# Engineering an antibody Fv against barstar

The target was the barnase inhibitor barstar from Actinomadura coerulea, whose residues appear without a chain prefix: MTSPPHWLTLTSDPVPGAVDGHACRTRAAFFHEAARALDLPDYFGHNWDALLDCLRDLDQPALTVARADELLAEEDPRDLAILLEILAEREVPTTFAAAPERMPVLRTRLAAALP

The starting Fv, numbered sequentially within VH and VL, was: VH: QVQLQESGAELVRPGASVKLSCKASGYTFTDSSMNWVKQRPGQGLEWIGNIYPGDGDTNYNQKFKDKATLTVDKSSNTAYIQLSSPTSEDSAVYYCTRRRDENAYWGQGTTLTVSA VL: DIQLTQSPALMSASPGEKVTMTCSASSSVYVVYWYQQKPRSSPKPWIYLTSILASGVPARFSGSGSGTSYSLTISSMEAEDAATYYCQQDDNGIWTFGGGTKLELK

Predicted complex (target, then binder):
């Protein structure tokens, strides 16, 4: 895999307070966790367009995901690609963490999903 | 340990509706979709559709939308496929399968024979 | 729906030969999955996310590709590798399988 974009950090270090990728294997679960973790407004519509709109309005958003190898893994690969496009628009500082033995899976999923 | 135990072989007459089952164990049934795949003798694999046990949402291959109905019983961790008005073209092995990653698993398959 | 075309439909190889089979998609996909099936058995997950070997798959197997062109390679054929191989993709919850490549021992 080529180097990740500048706004995306990959790590095997512990990331306290992160969104848990294991709890976010589906799109719906991710939107619930993202709403909590990013303190999104009550009118957040739990869809990709709504997430993009909310991120445009936040002051200095950042996202940290533990077990990121599992993030959206129940969905088709398009969903991860859409999330990464949304994060890339504002270059939202993003940390994806995974255990060392899971890092190859994470890197492979990112290589397929990033442009 | 994940297991998908499919119901036993079926022999039915044309037109007699049939319902096949796939009992899941070793994981939280509502955490992943259940997919059904058909394979006629000597032929390839055809995806029929899937169901998300958590909310009952389904996706169907257009070819099968008037033939197959996918349901779940969350209390027994069992997925079902019902085939309407079976014909000889429906004679096949039917597999249930979950996920596509390192935790993918396939049932042993159920042979359905539709005899005249 | 995205269509997957596997080539060749049938091939044979002697022990020790390199084997390559292909899976072509009608439009770009993100990843493909590969399954091995032997007679009277369920398909076995073989390669997932294009290039990651499933548990227990020998290291002589590899997968590669991107966009519309994907392949499965066996670096050195062994008798146990004779089987039918299917590729598969997922597009917005809709799965499609290729028609399969039957690999026979020569």
């Amino acid at each position: 895999m080529t180097s990740p974009p500048h706004w995306l950090t990959l790590t095997s270090d512990p990331v306290p307070g992160a969104v848990d990728g294991h709890a976010c294997r589906t799109r719906a679960a991710f939107f619930h966790e993202a709403a909590r973790a990013l303190d999104l407004p009550d009118y957040f519509g739990h869809n990709w367009d709504a997430l993009l709109d909310c991120l445009r309005d936040l002051d200095q958003p950042a996202l940290t995901v533990a077990r990121a190898d599992e993030l959206l893994a129940e969905e088709d690969p398009r969903d991860l690609a859409i999330l990464l496009e949304i994060l890339a628009e504002r270059e939202v500082p993003t940390t994806f963490a995974a255990a060392p033995e899971r890092m190859p899976v994470l890197r492979t999923r990112l290589a397929a999903a990033l442009p | 340990q994940v297991q998908l135990q499919e119901s036993g072989a079926e022999l039915v007459r044309p037109g007699a509706s049939v319902k096949l089952s796939c009992k899941a164990s070793g994981y939280t049934f509502t955490d992943s979709s259940m997919n059904w795949v058909k394979q006629r003798p000597g032929q390839g694999l055809e995806w029929i559709g899937n169901i998300y046990p958590g909310d009952g949402d389904t996706n169907y291959n257009q070819k099968f939308k008037d033939k197959a109905t996918l349901t779940v019983d969350k209390s027994s961790n069992t997925a079902y496929i019902q085939l309407s008005s079976p014909t000889s073209e429906d004679s096949a092995v039917y597999y249930c399968t979950r996920r596509r990653d390192e935790n993918a698993y396939w049932g042993q398959g159920t042979t359905l024979t539709v005899s005249a | 729906d995205i269509q997957l075309t596997q080539s060749p439909a049938l091939m044979s190889a002697s022990p020790g030969e390199k084997v390559t089979m292909t899976c072509s998609a009608s439009s770009s996909v993100y990843v493909v999955y590969w399954y091995q099936q032997k007679p009277r058995s369920s398909p076995k997950p073989w390669i997932y996310l294009t290039s990651i070997l499933a548990s227990g798959v020998p290291a002589r197997f590899s997968g590669s590709g991107s966009g519309t062109s994907y392949s499965l390679t066996i670096s050195s054929m062994e008798a146990e590798d004779a089987a039918t191989y299917y590729c598969q993709q997922d597009d917005n919850g809709i799965w499609t399988f290729g028609g399969g490549t039957k690999l026979e021992l020569k």

All structures and binding outcomes below were predicted computationally rather than measured.

1. The first candidate carried VH D31->L + VL Y30->N + VL D91->N + VL G93->N. Originally, VL Y30 lay against barstar's P77, R78 and A81, VL D91 formed a salt bridge with R78, and VH D31 and VL G93 grazed E74 and D76, respectively. The candidate ranked far worse than the starting design, which remained the incumbent. No reliable binding geometry emerged, though losing the aromatic ring may have contributed.

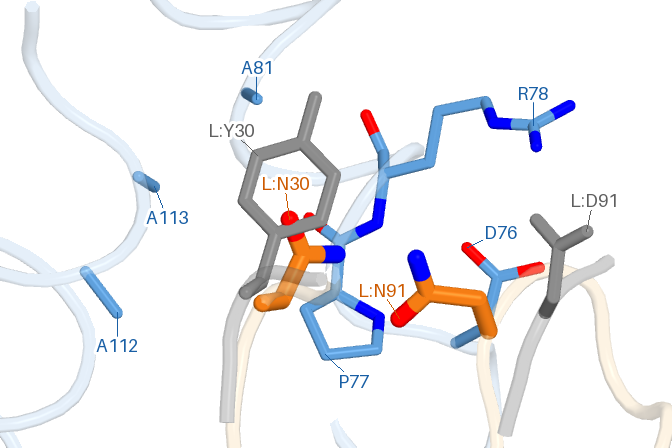
VL Y30->N + VL D91->N are overlaid on the earlier pose near P77 and R78, with old side chains gray, new ones orange and target residues blue. In every panel, a dashed line is a polar contact in that particular model; some don't hold up in repeat predictions, and the text doesn't count them.

2. In VH S32->D + VL D90->S + VL G93->D, the original VH residue brushed E74, while both VL residues bordered D76. This combination was predicted to bind much worse. It could not be placed with confidence, perhaps because the new aspartates faced acidic target residues.

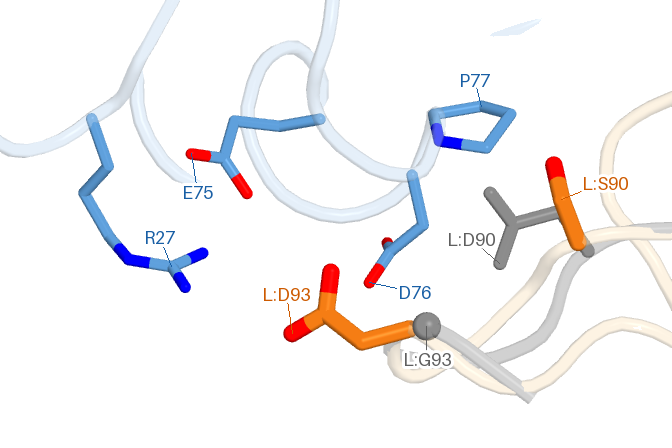
VL G93->D + VL D90->S are shown near E75, D76 and P77.

3. Next came VH S33->G + VL Y30->F + VL L49->R + VL I52->L. VH S33 had made a backbone hydrogen bond to E74, VL Y30 had covered the P77 patch, VL L49 had met R109, and VL I52 had touched V105 and T108. The candidate greatly underperformed in silico. Its pose was uncertain, but an arginine beside R109 could have been repelled.

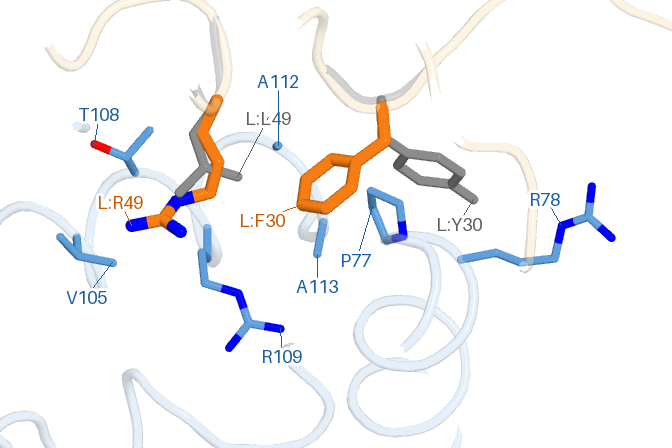
VL Y30->F + VL L49->R are overlaid on the earlier pose near P77 and R109.

4. VH S33->W + VH R99->M + VL N92->S altered residues that, respectively, hydrogen-bonded to E74, sat near the similarly charged R25, and hydrogen-bonded to D76. The set was computed to be strongly unfavorable. Both bonds had involved the backbone, and without a dependable pose the contacts offered no explanation.

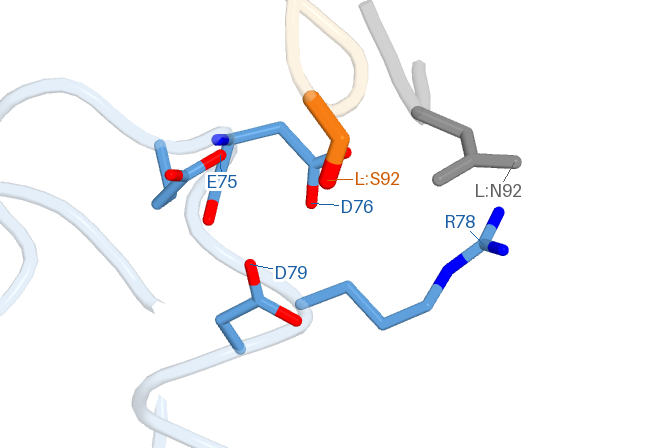
VL N92->S is superimposed on the earlier pose beside D76 and R78.

5. Before VH S32->W + VH D101->N + VL D90->V, these positions skimmed E74, formed a salt bridge with R25 and rested on D76, respectively. The replacements were expected to reduce affinity sharply. No trustworthy complex resulted; neutralizing the partner of R25 was one plausible cost.

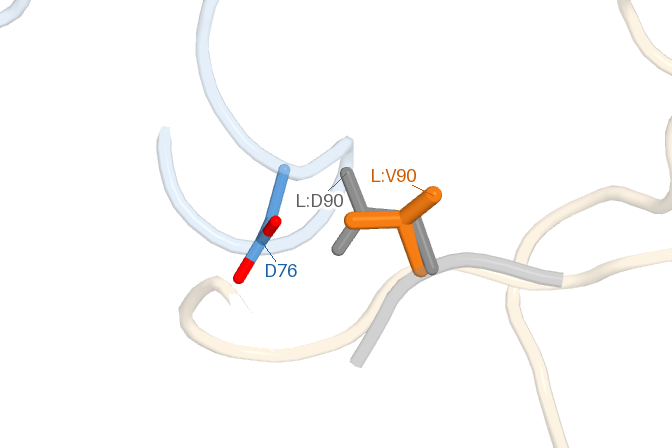
VL D90->V is shown beside D76.

6. This candidate combined VH Y52->L + VL Y30->W + VL D91->N + VL N92->F. VH Y52 had no consistent contact, whereas the VL residues together engaged D76, P77, R78 and A81. It ranked far worse. Its placement was unresolved, and the larger rings may have crowded that stretch of barstar.

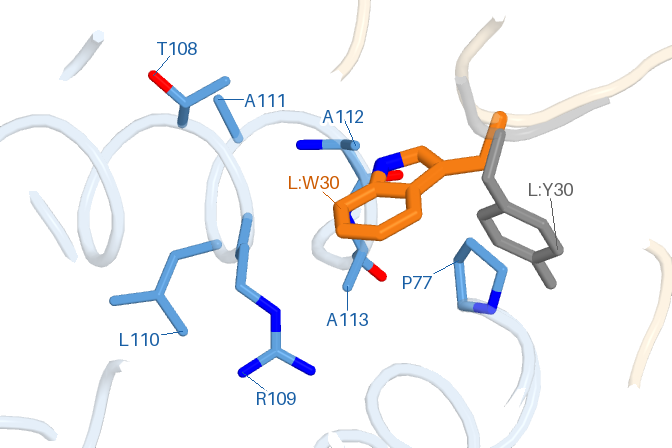
VL Y30->W is overlaid on the earlier pose near P77 and A112.

7. VH S33->H + VL L49->M + VL S51->N + VL G93->D involved, in order, the backbone bond to E74, packing against R109, and light contacts with T108 and D76. Much worse binding was predicted. The geometry was unreliable, although added negative charge near D76 was again a suspect.

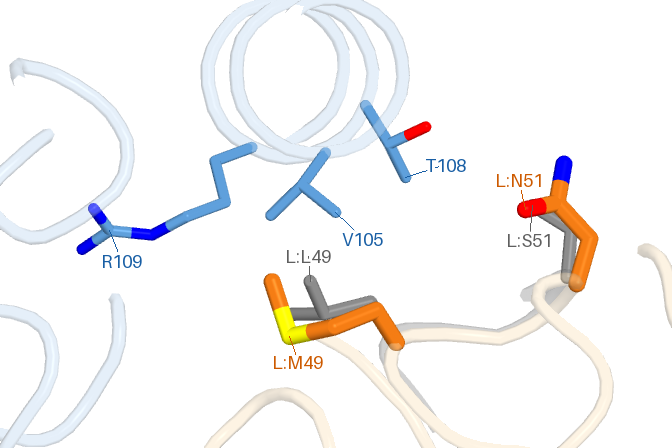
VL L49->M + VL S51->N are superimposed on the earlier pose near T108 and R109.

8. With VH S32->Y + VH R99->G + VL D90->S, a serine grazing E74 was enlarged, and like charges beside R25 and D76 were removed. The candidate underperformed the incumbent in silico. VH Y32 packed against H22, R25 and E74, but VH G99 made no steady contact and VL S90 only brushed D76 and P77. Elsewhere, VH Y52 reached T26, and R78 exchanged its salt bridge with VL D91 for a hydrogen bond with VL N92. Lost packing on D76 or a more flexible CDR-H3 may have outweighed any relief of repulsion.

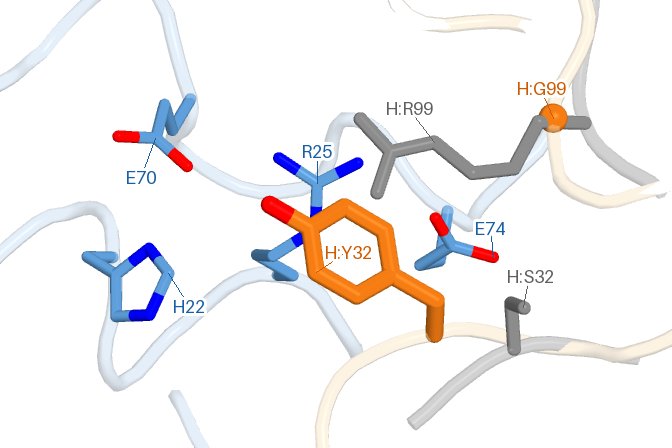
VH S32->Y + VH R99->G are shown with H22, R25 and E74.

9. VH S32->H + VH S33->Y + VL S51->K replaced three serines. The first had grazed E74, the second had made a backbone hydrogen bond to it, and the third had scarcely reached T108. This candidate ranked better and became the incumbent. VH H32 packed against E74 and hydrogen-bonded to it. VH Y33 kept the backbone bond, lay against T26 and E75, and hydrogen-bonded to E75, while VL K51 rested on T108. The unchanged VH Y52 now hydrogen-bonded to T26 and packed against T26 and A28. Larger side chains with polar groups probably filled gaps while satisfying the target's carboxylates, though no single replacement could be credited.

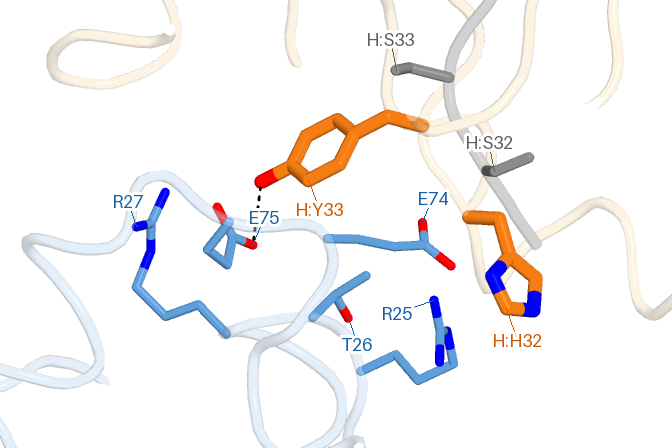
VH S33->Y + VH S32->H are shown with T26, E74 and E75.

10. On this new background, VH Y33->L + VH Y52->Q + VH R100->M removed both rings around T26, along with an arginine lying loosely along E74 to P77. A large reduction in affinity was expected. No pose was convincing, possibly because the tyrosines' combination of packing and hydrogen bonding was gone.

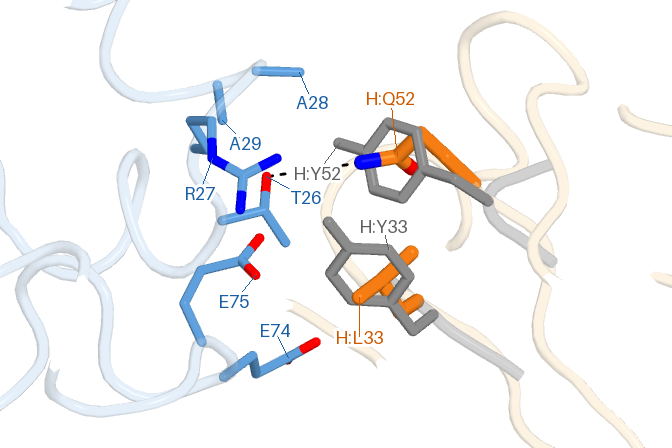
VH Y33->L + VH Y52->Q appear near T26, A28 and E75.

11. VH H32->R + VL Y30->F + VL L49->F changed the partners of E74, the P77 patch and R109, respectively. The result was computed to be highly unfavorable. With the complex poorly defined, the loss could not be traced to a particular contact.

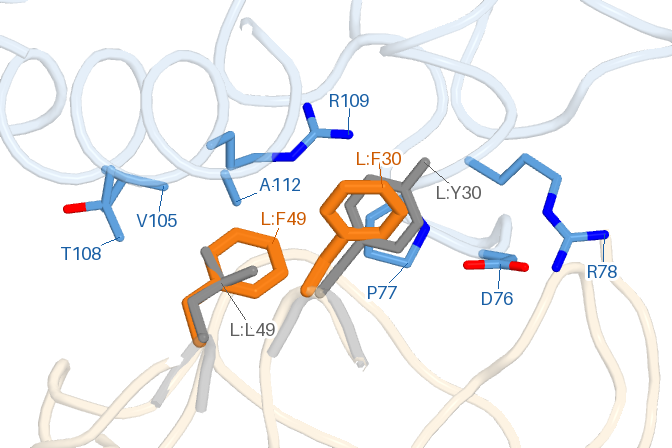
VL Y30->F + VL L49->F are overlaid on the earlier pose near P77 and R109.

12. In VH Y52->T + VL Y30->F + VL I52->T, the outgoing residues had contacted T26 and A28, the P77 patch, and V105 and T108, respectively. The candidate was predicted to bind far worse. It lacked a credible pose, and the short threonines may have supplied too little packing surface.

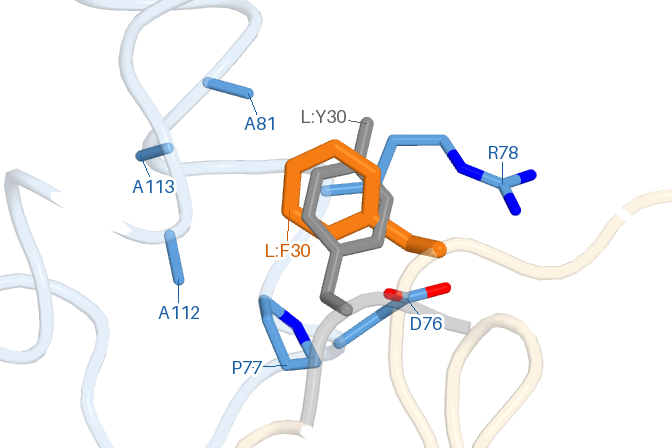
VL Y30->F is shown with P77, R78 and A81.

13. VL Y30->E + VL V31->A + VL Y48->N altered the ring on the P77 patch, a valine skimming P77 and A112, and a framework tyrosine brushing R102 and V105. It underperformed severely in silico. No clear binding mode was found, plausibly because all three replacements removed nonpolar surface.

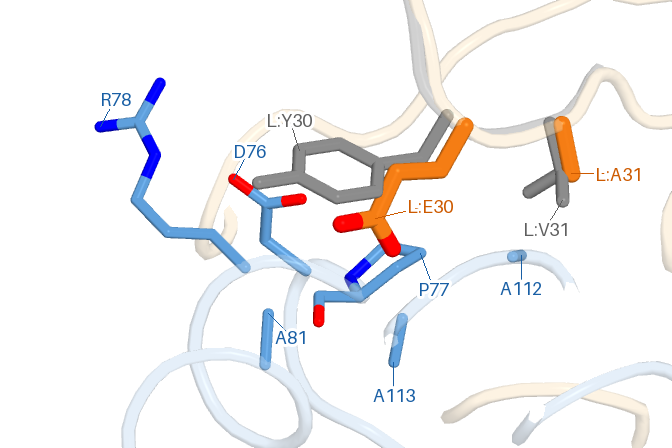
VL Y30->E + VL V31->A are superimposed on the earlier pose near P77 and A112.

14. Another candidate carried VH D31->K + VH Y33->D + VH R100->P + VH D101->T. VH Y33 had engaged T26, E74 and E75, and VH D101 had paired with R25; the others had touched barstar only lightly. It ranked far worse. Its orientation was uncertain, but an acid beside E75, a proline constraining CDR-H3 and the missing salt bridge were all possible causes.

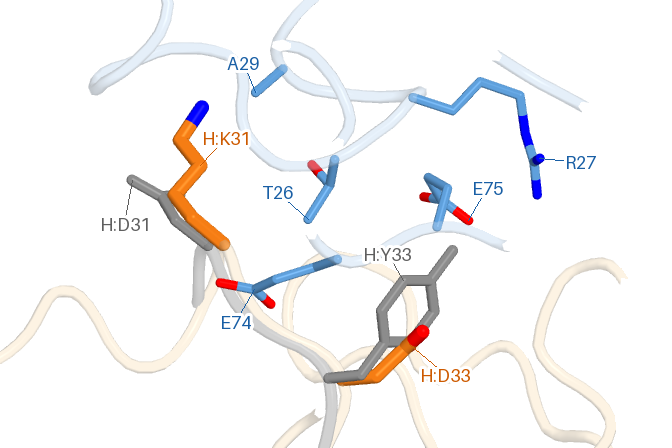
VH Y33->D + VH D31->K are overlaid on the earlier pose near T26, E74 and E75.

15. VH Y33->R + VL Y48->P + VL G93->Q replaced the ring on T26 and E75, the tyrosine near R102 and V105, and the glycine bordering D76. Predicted binding was much worse. In a shifted pose, VH R33 formed a salt bridge with E75, VL Q93 hydrogen-bonded to E75 and D76, and VH D101 paired with R102. However, VH Y52 lost its bond to T26 and its packing on A28, and VH R100 approached the positive R102. The new polar contacts apparently did not compensate for the rearrangement or for a framework proline.

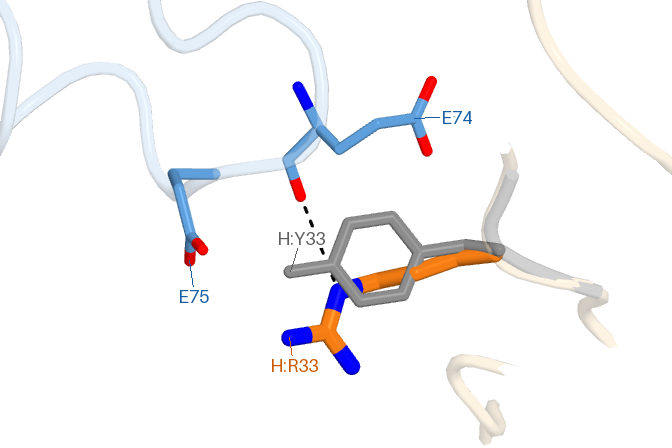
VH Y33->R is shown with E74 and E75, with the old binder laid onto the new pose.

16. Before VH Y52->K + VL L49->P + VL D90->I + VL D91->Q, the tyrosine held T26 and A28, the leucine met R109, and the aspartates bonded to the D76 backbone and to R78. The replacements were expected to reduce affinity greatly. No reliable pose remained; losing the ring or distorting CDR-L2 with proline might have been responsible.

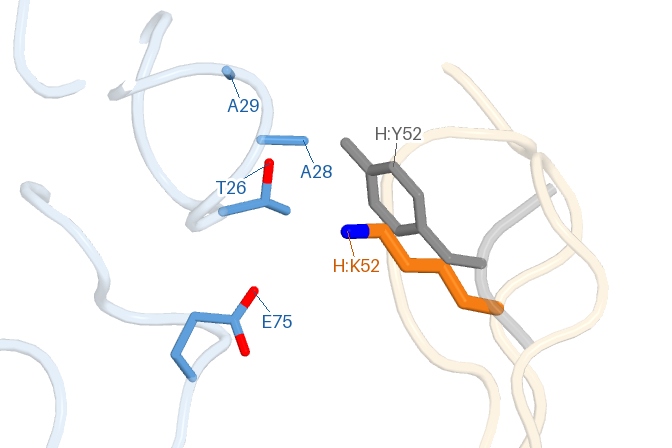
VH Y52->K appears beside T26 and A28.

17. VH Y52->L + VH R100->Q + VL L49->F changed the ring on T26 and A28, the arginine skirting E74 to P77, and the leucine on R109. The candidate ranked worse than the incumbent. VH Q100 hydrogen-bonded to R25 and VL F49 still packed against R109, but VH L52 hardly reached T26 and A28. Leucine's lack of a ring and a hydroxyl was a likely contributor.

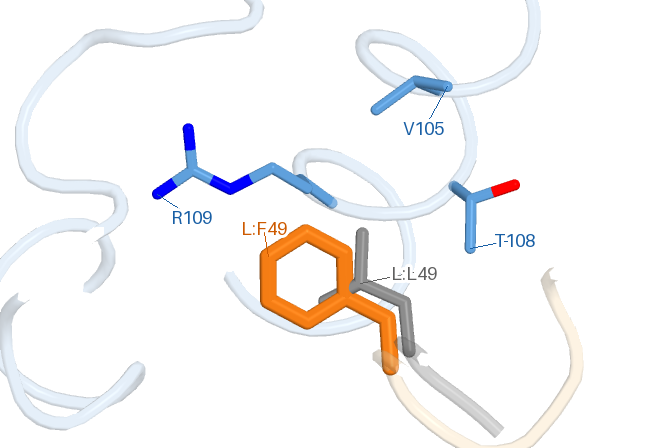
VL L49->F is shown with V105, T108 and R109.

18. In VH D31->E + VL I52->V + VL D90->E + VL D91->S, the original VH D31 grazed T26 and E74, and VL I52 packed against V105 and T108. Both VL aspartates lay near the acidic D76, with VL D90 bonded to its backbone and VL D91 paired with R78. The candidate outperformed the incumbent in silico and succeeded it. VL E90 retained the bond and packing at D76, while VH E31, VL V52 and VL S91 made only light contacts. The R78 salt bridge disappeared, but VL V31 settled against P77 and VL G93 gained a backbone hydrogen bond to D76. Less negative charge near D76 may have let CDR-L3 fit more closely, although the four replacements were not separated.

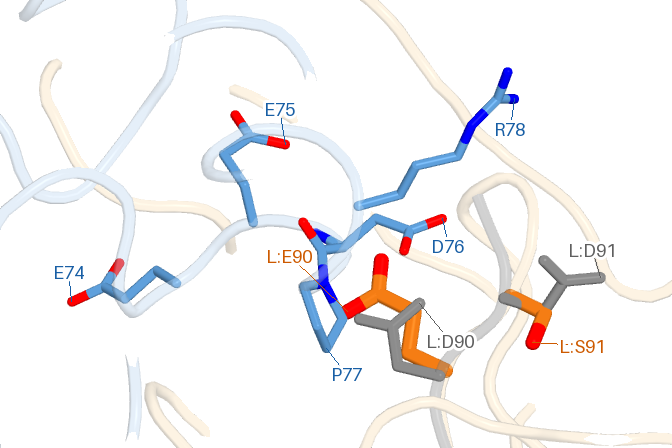
VL D90->E + VL D91->S are shown with D76, P77 and R78.

The best design was candidate 18, which also retained the replacements of candidate 9 and ranked far better than the start: VH: QVQLQESGAELVRPGASVKLSCKASGYTFTEHYMNWVKQRPGQGLEWIGNIYPGDGDTNYNQKFKDKATLTVDKSSNTAYIQLSSPTSEDSAVYYCTRRRDENAYWGQGTTLTVSA VL: DIQLTQSPALMSASPGEKVTMTCSASSSVYVVYWYQQKPRSSPKPWIYLTKVLASGVPARFSGSGSGTSYSLTISSMEAEDAATYYCQQESNGIWTFGGGTKLELK

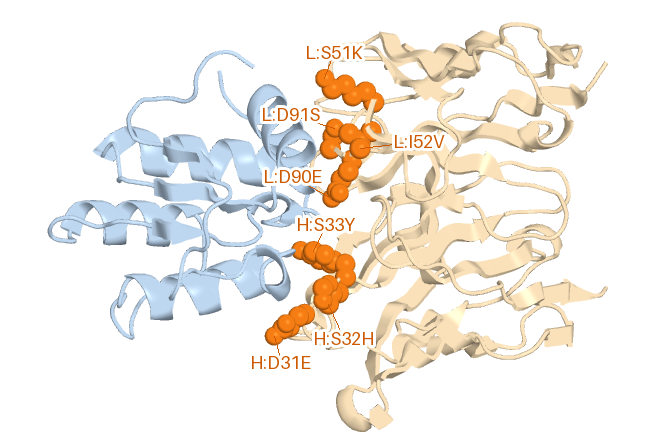
The final complex shows barstar in pale blue and the Fv in pale orange, with side chains that differ from the start as orange spheres.

In VH, the predictions favored polar rings around barstar's T26, E74 and E75. VH H32, VH Y33 and VH Y52 each combined packing with a hydrogen bond. CDR-H3 supplied complementary charges, pairing VH R98 with E74, VH D101 with R25 and VH E102 with R102, while VH R100 bonded to the E75 backbone.

In VL, they favored tyrosine at position 30 against P77, R78 and A81, supported by aliphatic packing from VL V31 on P77, VL L49 on R109 and VL K51 on T108. D76 was held through backbone-mediated hydrogen bonds with VL E90, VL N92 and VL G93. An acid at VL position 90 was acceptable despite the neighboring like charge, and a small neutral residue sufficed at VL position 91.

The predictions argued against replacing VH Y52, VL Y30 or VL G93, neutralizing VH D101, introducing prolines, or adding further acids beside E74 to D76. Because replacements were always tested in groups, these cautions remained inferences. Overall, close packing with well-placed hydrogen bonds appeared to matter more to predicted binding than gaining or keeping an individual salt bridge.